# Reshaping a nanobody against a tetratricopeptide repeat protein

The target is a tetratricopeptide repeat protein from *Rotaria sordida*, possibly a single domain of it: MMYFNLARLYYRQENWTTALQIFQKSLNMVFEQDQQHPQLAEICNCLGLTYAHRKDCLKAEHYHRLDVEGAEKILPYDHPDLQRYQYQLEITLLQLNRIGIQHS

The starting binder is a nanobody: DVQLVESGGGSVQAGGSLRLSCAASGKTSSIKAMGWFRQAPGKEREGVAAGLTKNGKTYYADSVKGRFTVSLDNAENTVYLQMNSLKPEDTALYYCAAVEHYLREYLKPRRYLYWGQGTQVTVSS

Co-folded model of the target and the binder:
Amino acid sequence: MMYFNLARLYYRQENWTTALQIFQKSLNMVFEQDQQHPQLAEICNCLGLTYAHRKDCLKAEHYHRLDVEGAEKILPYDHPDLQRYQYQLEITLLQLNRIGIQHS
Amino acid sequence: DVQLVESGGGSVQAGGSLRLSCAASGKTSSIKAMGWFRQAPGKEREGVAAGLTKNGKTYYADSVKGRFTVSLDNAENTVYLQMNSLKPEDTALYYCAAVEHYLREYLKPRRYLYWGQGTQVTVSS
Repeated sequence: MMYFNLARLYYRQENWTTALQIFQKSLNMVFEQDQQHPQLAEICNCLGLTYAHRKDCLKAEHYHRLDVEGAEKILPYDHPDLQRYQYQLEITLLQLNRIGIQHS
Repeated sequence: DVQLVESGGGSVQAGGSLRLSCAASGKTSSIKAMGWFRQAPGKEREGVAAGLTKNGKTYYADSVKGRFTVSLDNAENTVYLQMNSLKPEDTALYYCAAVEHYLREYLKPRRYLYWGQGTQVTVSS
């Protein structure tokens, strides 16, 4: 995916704002192509990580819940990628609890 | 970010009608879907109706099909819920919600990132 690789380049440069814009564009384009595309979970994961760098823990939680949910549909319960997504969600939930924000 | 404000709630007798409105402000050009959700006391929040900003496609819970109509006014960044043939079991706090990406299952609350404060609808027998 052209946009996904471009967004990751900006992510590595710590240009979070540009990375988010391009990750979001990639998510929407891949979804329109195939609503069950395997890459959707990884794009959501990258969005969650990028929002976490911007200290937007509520949006990070939103996208990490989406990446776990999407991966659970296609990966076995012990797959390393699913375990990585689950771990990143747990870190985000701990951060939200520490600052007193509860998810609904 | 997006802010959502609901209005139009109230009390009505069974068989009556109400029209809810939800005005969006802020970064509204990014919104891809808007929906209506409701929560009765002691129950979980459930999806009622939703619409896509791109093509106007709509989704309805089976319990409201044929009675409720969702519509979007993209020029005013407003979503409406026309509720006809109201029943006592429609009594709930109704929430407007929005999200900036496409995904499946537009009646699931977890698909939505932005939420309003809710407006109360009460239907008496």

All structures and binding effects here are predicted by computer, not measured in a lab. Residues are numbered sequentially along each chain, without an antibody numbering scheme.

The site is mostly helical. On one stretch of the target, greasy Leu27 and Phe31 sit beside polar Asn28 and Glu32, with Gln35 in a nearby loop. On another, His62, Tyr63 and Leu66 lie among charged Lys59, Arg65, Glu69 and Lys73. The nanobody reaches both mainly through its third binding loop, CDR3, where all swaps fall unless noted. Each mutant is compared with the parent, the best design so far.

## p.Arg110Ile, p.Arg111Gly and p.Leu113Phe

Together, these swaps are likely a large improvement. The binder's Arg110 sits near the like charge of target Arg65, whereas Ile110 rests against Arg65 and Glu69 without repulsion. Gly111 gives up a salt bridge to target Glu69 but also removes a positive charge near Lys73. Phe113 keeps leucine's contacts with target Lys59 and His62 and adds Leu58.

Meanwhile, binder Glu100 replaces Asp1 as the salt bridge partner of target Lys59. Less repulsion and broader packing plausibly explain the gain, though no single swap can claim it. This mutant becomes the parent.

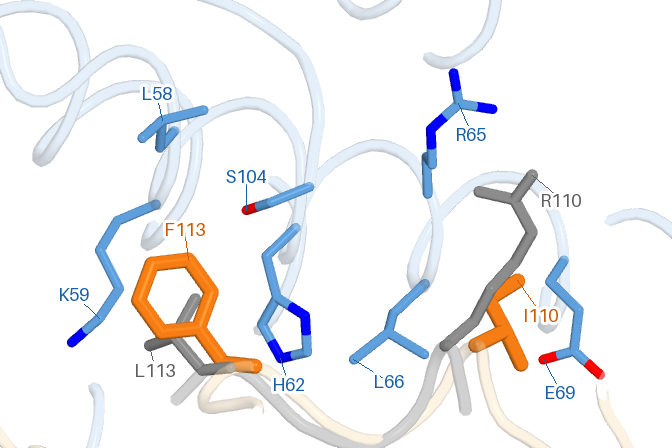
The swaps p.Arg110Ile and p.Leu113Phe, with old side chains gray, new ones orange, and target residues including Leu58, His62 and Arg65 blue. Throughout, dashed lines are the polar contacts of just the one model drawn; a bond that most other predictions lack is treated as absent in the text.

## p.Lys54Asn, p.Gly111Lys and p.Phe113Tyr

If these swaps go ahead, the parent is predicted to remain the better binder by far. In CDR2, Asn54 lacks the charge that pairs Lys54 with target Glu32. Lys111 restores a long, positive side chain, and Tyr113 adds a hydroxyl to the ring beside target Leu58. Any of these could hurt, but the mutant cannot be placed reliably, so its contacts are unknown.

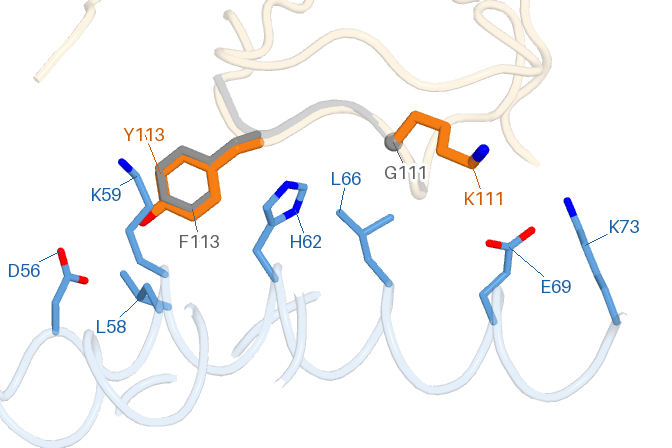
The swaps p.Phe113Tyr and p.Gly111Lys, with target Leu58, Lys59, His62 and Glu69.

## p.Glu100Tyr and p.Tyr114Trp

The binder bearing this pair is expected to stick far worse than the parent. Both original residues hold target Lys59, Glu100 by a salt bridge and Tyr114 by a hydrogen bond. No dependable complex emerges, but losing the negative charge opposite that lysine is a plausible cost.

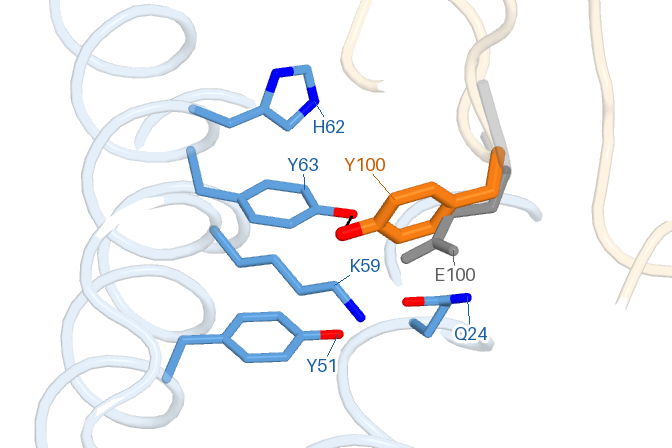
The swap p.Glu100Tyr, with target Tyr51, Lys59 and Tyr63.

## p.Leu103Gly and p.Glu105Tyr

With these two introduced, the computed verdict for binding is improvement. Leu103 only grazes target Phe31 and Gln35, while Gly103 hydrogen bonds to Gln35 through its backbone, perhaps helped by glycine's flexibility.

Glu105 has a mixed setting, attracted to target Lys73 but repelled by Glu69. Neutral Tyr105 lies against both and hydrogen bonds to each. The binder's Ile110 also picks up target Leu66. Both swaps carry forward into the new parent.

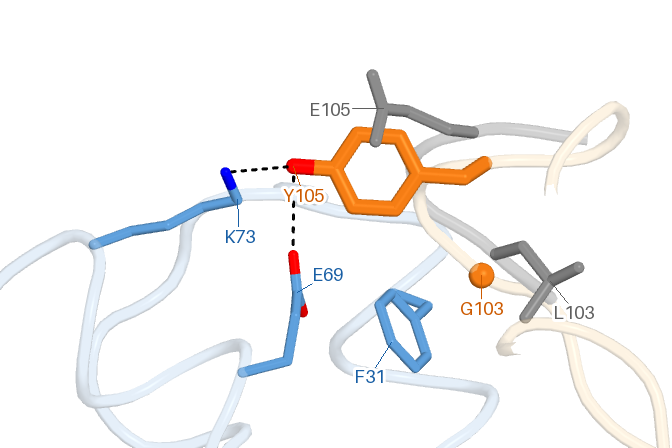
The swaps p.Glu105Tyr and p.Leu103Gly, with target Phe31, Glu69 and Lys73.

## p.Gly103Asn, p.Arg104Phe and p.Gly111Arg

The model suggests that this trio leaves affinity far lower than before. In the parent, Arg104 hydrogen bonds to the backbone of target Gln35 and pairs with Glu69, and a phenylalanine side chain can do neither. Replacing both glycines may also crowd the loop, though there is no trustworthy pose to check.

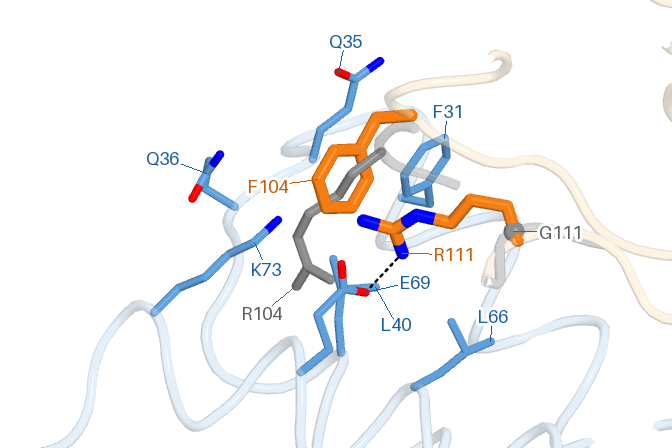
The swaps p.Arg104Phe and p.Gly111Arg, with target Phe31, Gln35, Leu66 and Glu69.

## p.Tyr112Phe and p.Phe113Glu

This pair is likely a major setback. Phe112 gains a backbone hydrogen bond to target His62, which Tyr112 only brushes. Glu113 still meets target Lys59 and His62 and bonds to Tyr63, but loses Leu58. The link from binder Gly103 to target Gln35 also goes. New hydrogen bonds apparently do not make up for these losses.

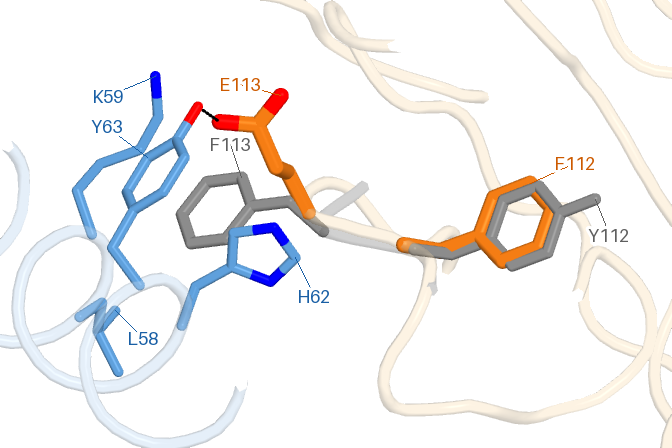
The swaps p.Phe113Glu and p.Tyr112Phe, with target Leu58, Lys59, His62 and Tyr63.

## p.Tyr102Val and p.Tyr112Phe

Make these swaps, and the parent is expected to be much the stronger binder. Tyr102 spreads across target Asn28, Phe31 and Glu32, hydrogen bonding to Asn28 and Glu32. The shorter Val102 keeps only the packing against Asn28 and Phe31, while position 112 still just skims target His62. The pose shifts, separating binder Gly103 from target Gln35 and breaking the salt bridge between binder Arg104 and target Glu69.

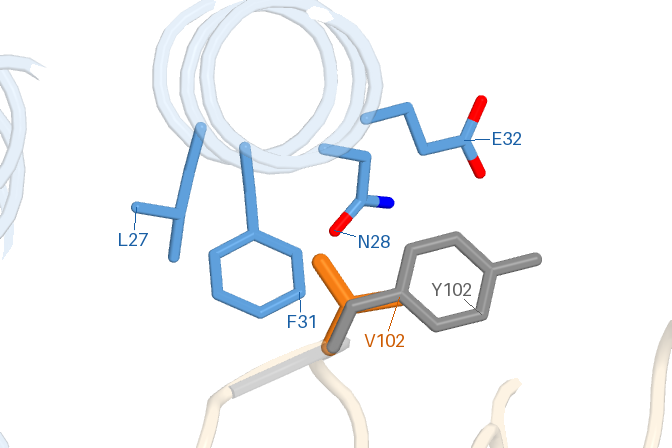
The swap p.Tyr102Val, with target Leu27, Asn28, Phe31 and Glu32.

## p.Glu100Phe and p.Tyr105Lys

A nanobody carrying both is predicted to hold the target far more weakly than the parent. Phe100 cannot form glutamate's salt bridge to target Lys59, and Lys105 puts a positive charge where tyrosine engages both Glu69 and Lys73 of the target. Mismatched charge is a reasonable guess, but the bound arrangement is too uncertain to confirm it.

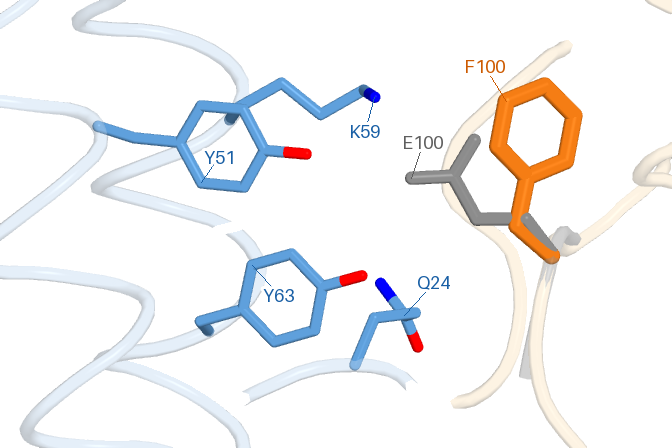
The swap p.Glu100Phe laid onto the parent's pose, with target Tyr51, Lys59 and Tyr63.

## p.Lys54Ser, p.Gly103Leu and p.Gly111Gln

If these are introduced, the predicted verdict is severe impairment of binding. Ser54 loses the salt bridge to target Glu32, and Leu103 trades the backbone bond to target Gln35 for a faint touch on Phe31. Gln111 does hydrogen bond to target Glu69, but binder Arg104 loses its salt bridge there and Tyr105 its packing, so the newcomer may displace its neighbors. Binder Lys108 also ends up near the like charge of target Lys73.

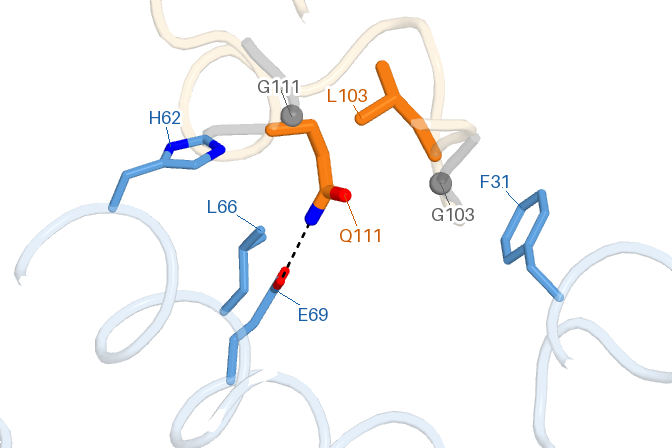
The swaps p.Gly111Gln and p.Gly103Leu, with target Phe31, His62, Leu66 and Glu69.

## p.Arg104Gly, p.Ile110Arg and p.Phe113Leu

Modelled affinity falls far below the parent's with these swaps. Gly104 makes no lasting contact. Arg110 gains a salt bridge to target Glu69 but gives up isoleucine's packing against Arg65 and Leu66, and Leu113 no longer reaches target Leu58. Binder Tyr102 also comes away from target Phe31. The loss of nonpolar contact seems to outweigh the new polar ones.

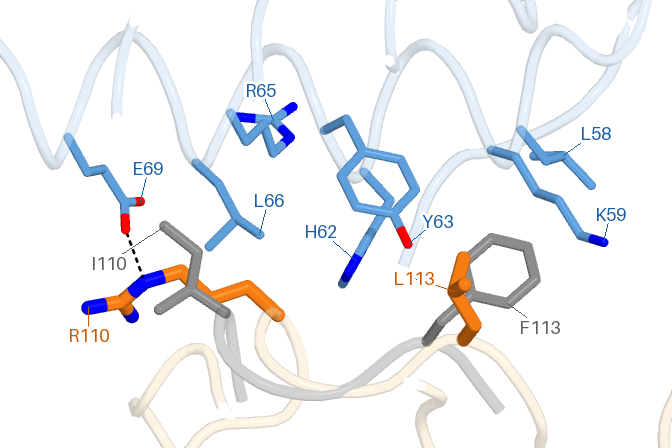
The swaps p.Ile110Arg and p.Phe113Leu, with target Leu58, Arg65, Leu66 and Glu69.

## p.Tyr102Val and p.Arg104Leu

Under this pair, predicted binding is much worse. Val102 holds target Asn28 but lets go of Phe31 and Glu32. Leu104 exchanges arginine's polar links for target Leu27 and Phe31, and binder Gly103 loses its bond to target Gln35. Both valine mutants fare badly, hinting that position 102 needs its broad ring, although neither isolates that swap.

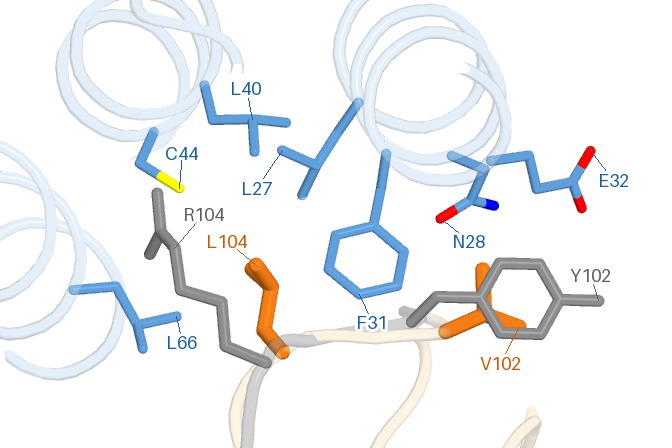
The swaps p.Arg104Leu and p.Tyr102Val, with target Leu27, Asn28, Phe31 and Glu32.

## p.Arg104Ser and p.Tyr114Trp

This combination is likely a wash. Ser104 drops arginine's bonds and only brushes target Phe31 and Gln35, while Trp114 loses the hydrogen bond to target Lys59. In possible compensation, binder Glu100 bonds to target Tyr63 and binder Tyr105 settles against target Leu66. Neither Arg104 nor Tyr114 appears indispensable, but the parent stays.

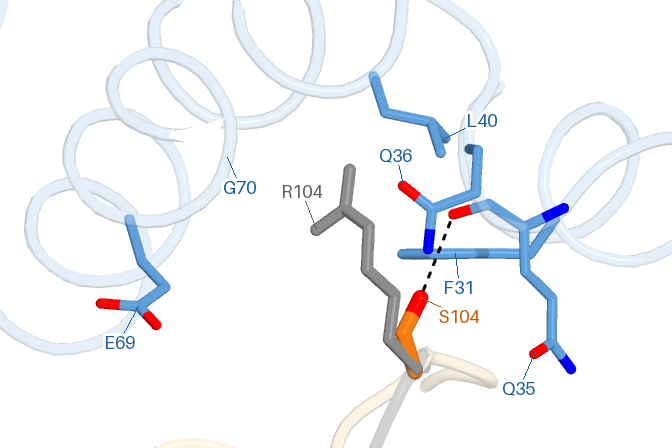
The swap p.Arg104Ser, with target Phe31, Gln35, Gln36 and Glu69.

## p.Gly103Asp, p.Tyr105Gly and p.Tyr112Arg

If these three go ahead, the parent is predicted to bind far better than the mutant. Gly105 removes the side chain spanning target Glu69 and Lys73. Asp103 replaces the flexible glycine at target Gln35, and Arg112 adds charge to a position near target His62. With no convincing pose, the damage cannot be traced to particular contacts.

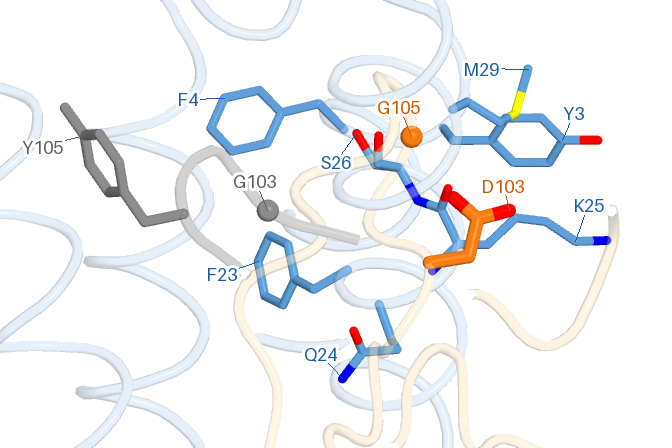
The swaps p.Tyr105Gly and p.Gly103Asp laid onto the parent's pose, with target residues including Phe23, Gln24 and Lys25.

## p.Val99Gly and p.Ile110Tyr

The binder with these swaps is expected to grip much less well than the parent. Val99 hardly meets target His62, but may support the base of CDR3. Tyrosine may fit poorly where Ile110 nestles against target Arg65, Leu66 and Glu69. Both ideas are tentative, since the mutant's placement is unresolved.

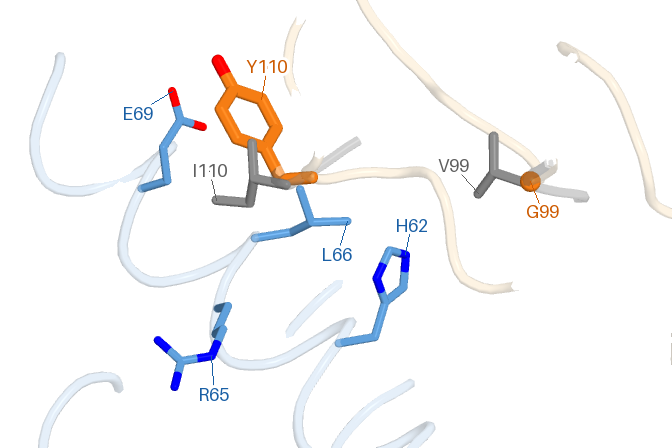
The swaps p.Ile110Tyr and p.Val99Gly laid onto the parent's pose, with target His62, Arg65, Leu66 and Glu69.

## p.Arg104Thr and p.Ile110Pro

The computed verdict on this pair is a large loss of binding. Thr104 preserves the hydrogen bond to the backbone of target Gln35, but not the salt bridge to Glu69. Pro110 retains only target Glu69, losing Arg65 and Leu66. Binder Gly103 and Tyr105 also shed contacts, possibly because rigid proline reshapes the loop.

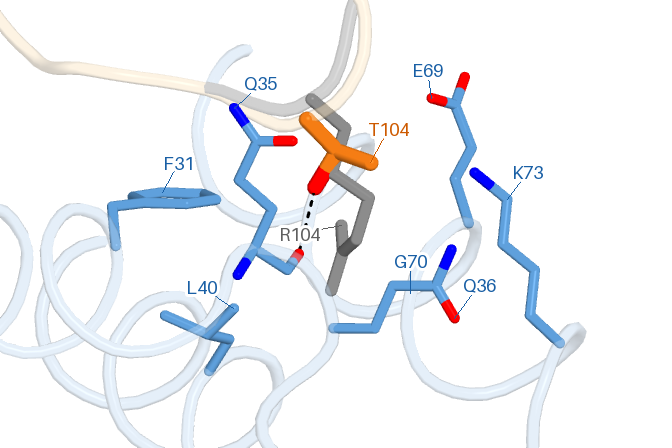
The swap p.Arg104Thr, with target Phe31, Gln35, Gln36 and Glu69.

## p.Ser30Asp and p.Ala33Val

The model suggests that these CDR1 swaps leave affinity higher than before. Neither position touches the target consistently, before or after. Elsewhere, binder Arg104 gains packing against target Gln36, while binder Tyr105 loses it against target Glu69. The contacts do not explain the gain, which may reflect an indirect effect on loop shape. Both swaps are kept.

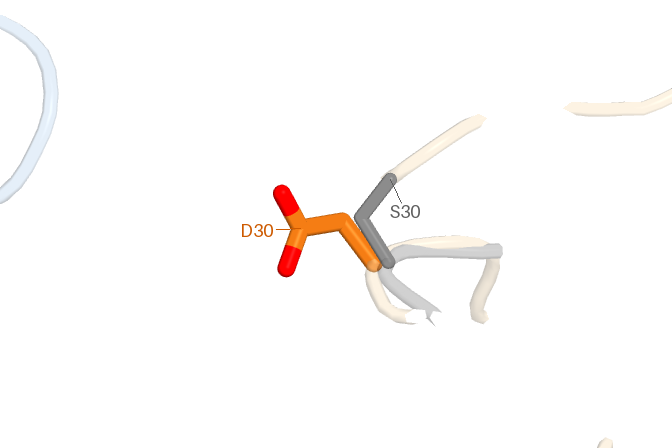
The swap p.Ser30Asp, with no target residue close enough to draw.

## The final design and what the target wants

The best design combines p.Ser30Asp, p.Ala33Val, p.Leu103Gly, p.Glu105Tyr, p.Arg110Ile, p.Arg111Gly and p.Leu113Phe. It is predicted to bind far better than the starting nanobody, with a confidently modelled interface.

Its sequence is: DVQLVESGGGSVQAGGSLRLSCAASGKTSDIKVMGWFRQAPGKEREGVAAGLTKNGKTYYADSVKGRFTVSLDNAENTVYLQMNSLKPEDTALYYCAAVEHYGRYYLKPIGYFYWGQGTQVTVSS

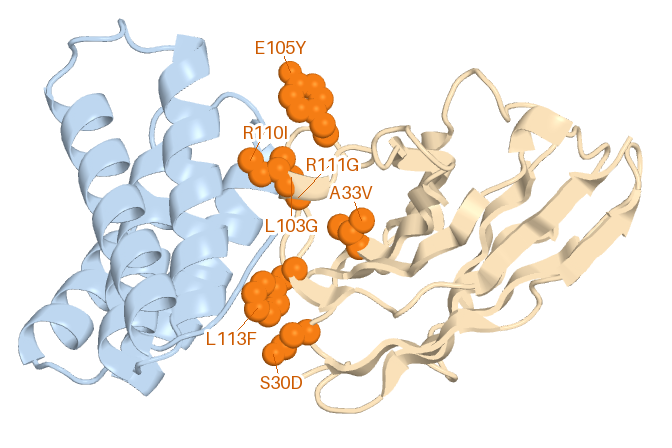
The whole final complex, with the target pale blue, the binder pale orange, and side chains that differ from the start as orange spheres.

The predictions favor uncharged packing groups along the target's charged helix: aromatic Phe113 against Leu58, Lys59 and His62, branched Ile110 against Arg65, Leu66 and Glu69, and Tyr105 against Lys73. The binder's Tyr102 ring covers target Asn28, Phe31 and Glu32, while its His101, never varied, meets target Leu27, His62 and Tyr63.

Charge is favored where it has a clear partner, as with binder Glu100 at target Lys59 and binder Lys54 at target Glu32. Glycine is preferred at binder position 111 and at 103, whose backbone reaches target Gln35. Binder positions 104 and 114 tolerate serine and tryptophan together, and Asp30 with Val33 appears to help from outside the interface.

The predictions argue against enlarging those glycines, removing the rings at binder positions 102, 105 and 113, replacing Glu100 with an aromatic residue, or returning positive charge to 110 and 111. Because every swap comes with others, these preferences are inferences from combinations.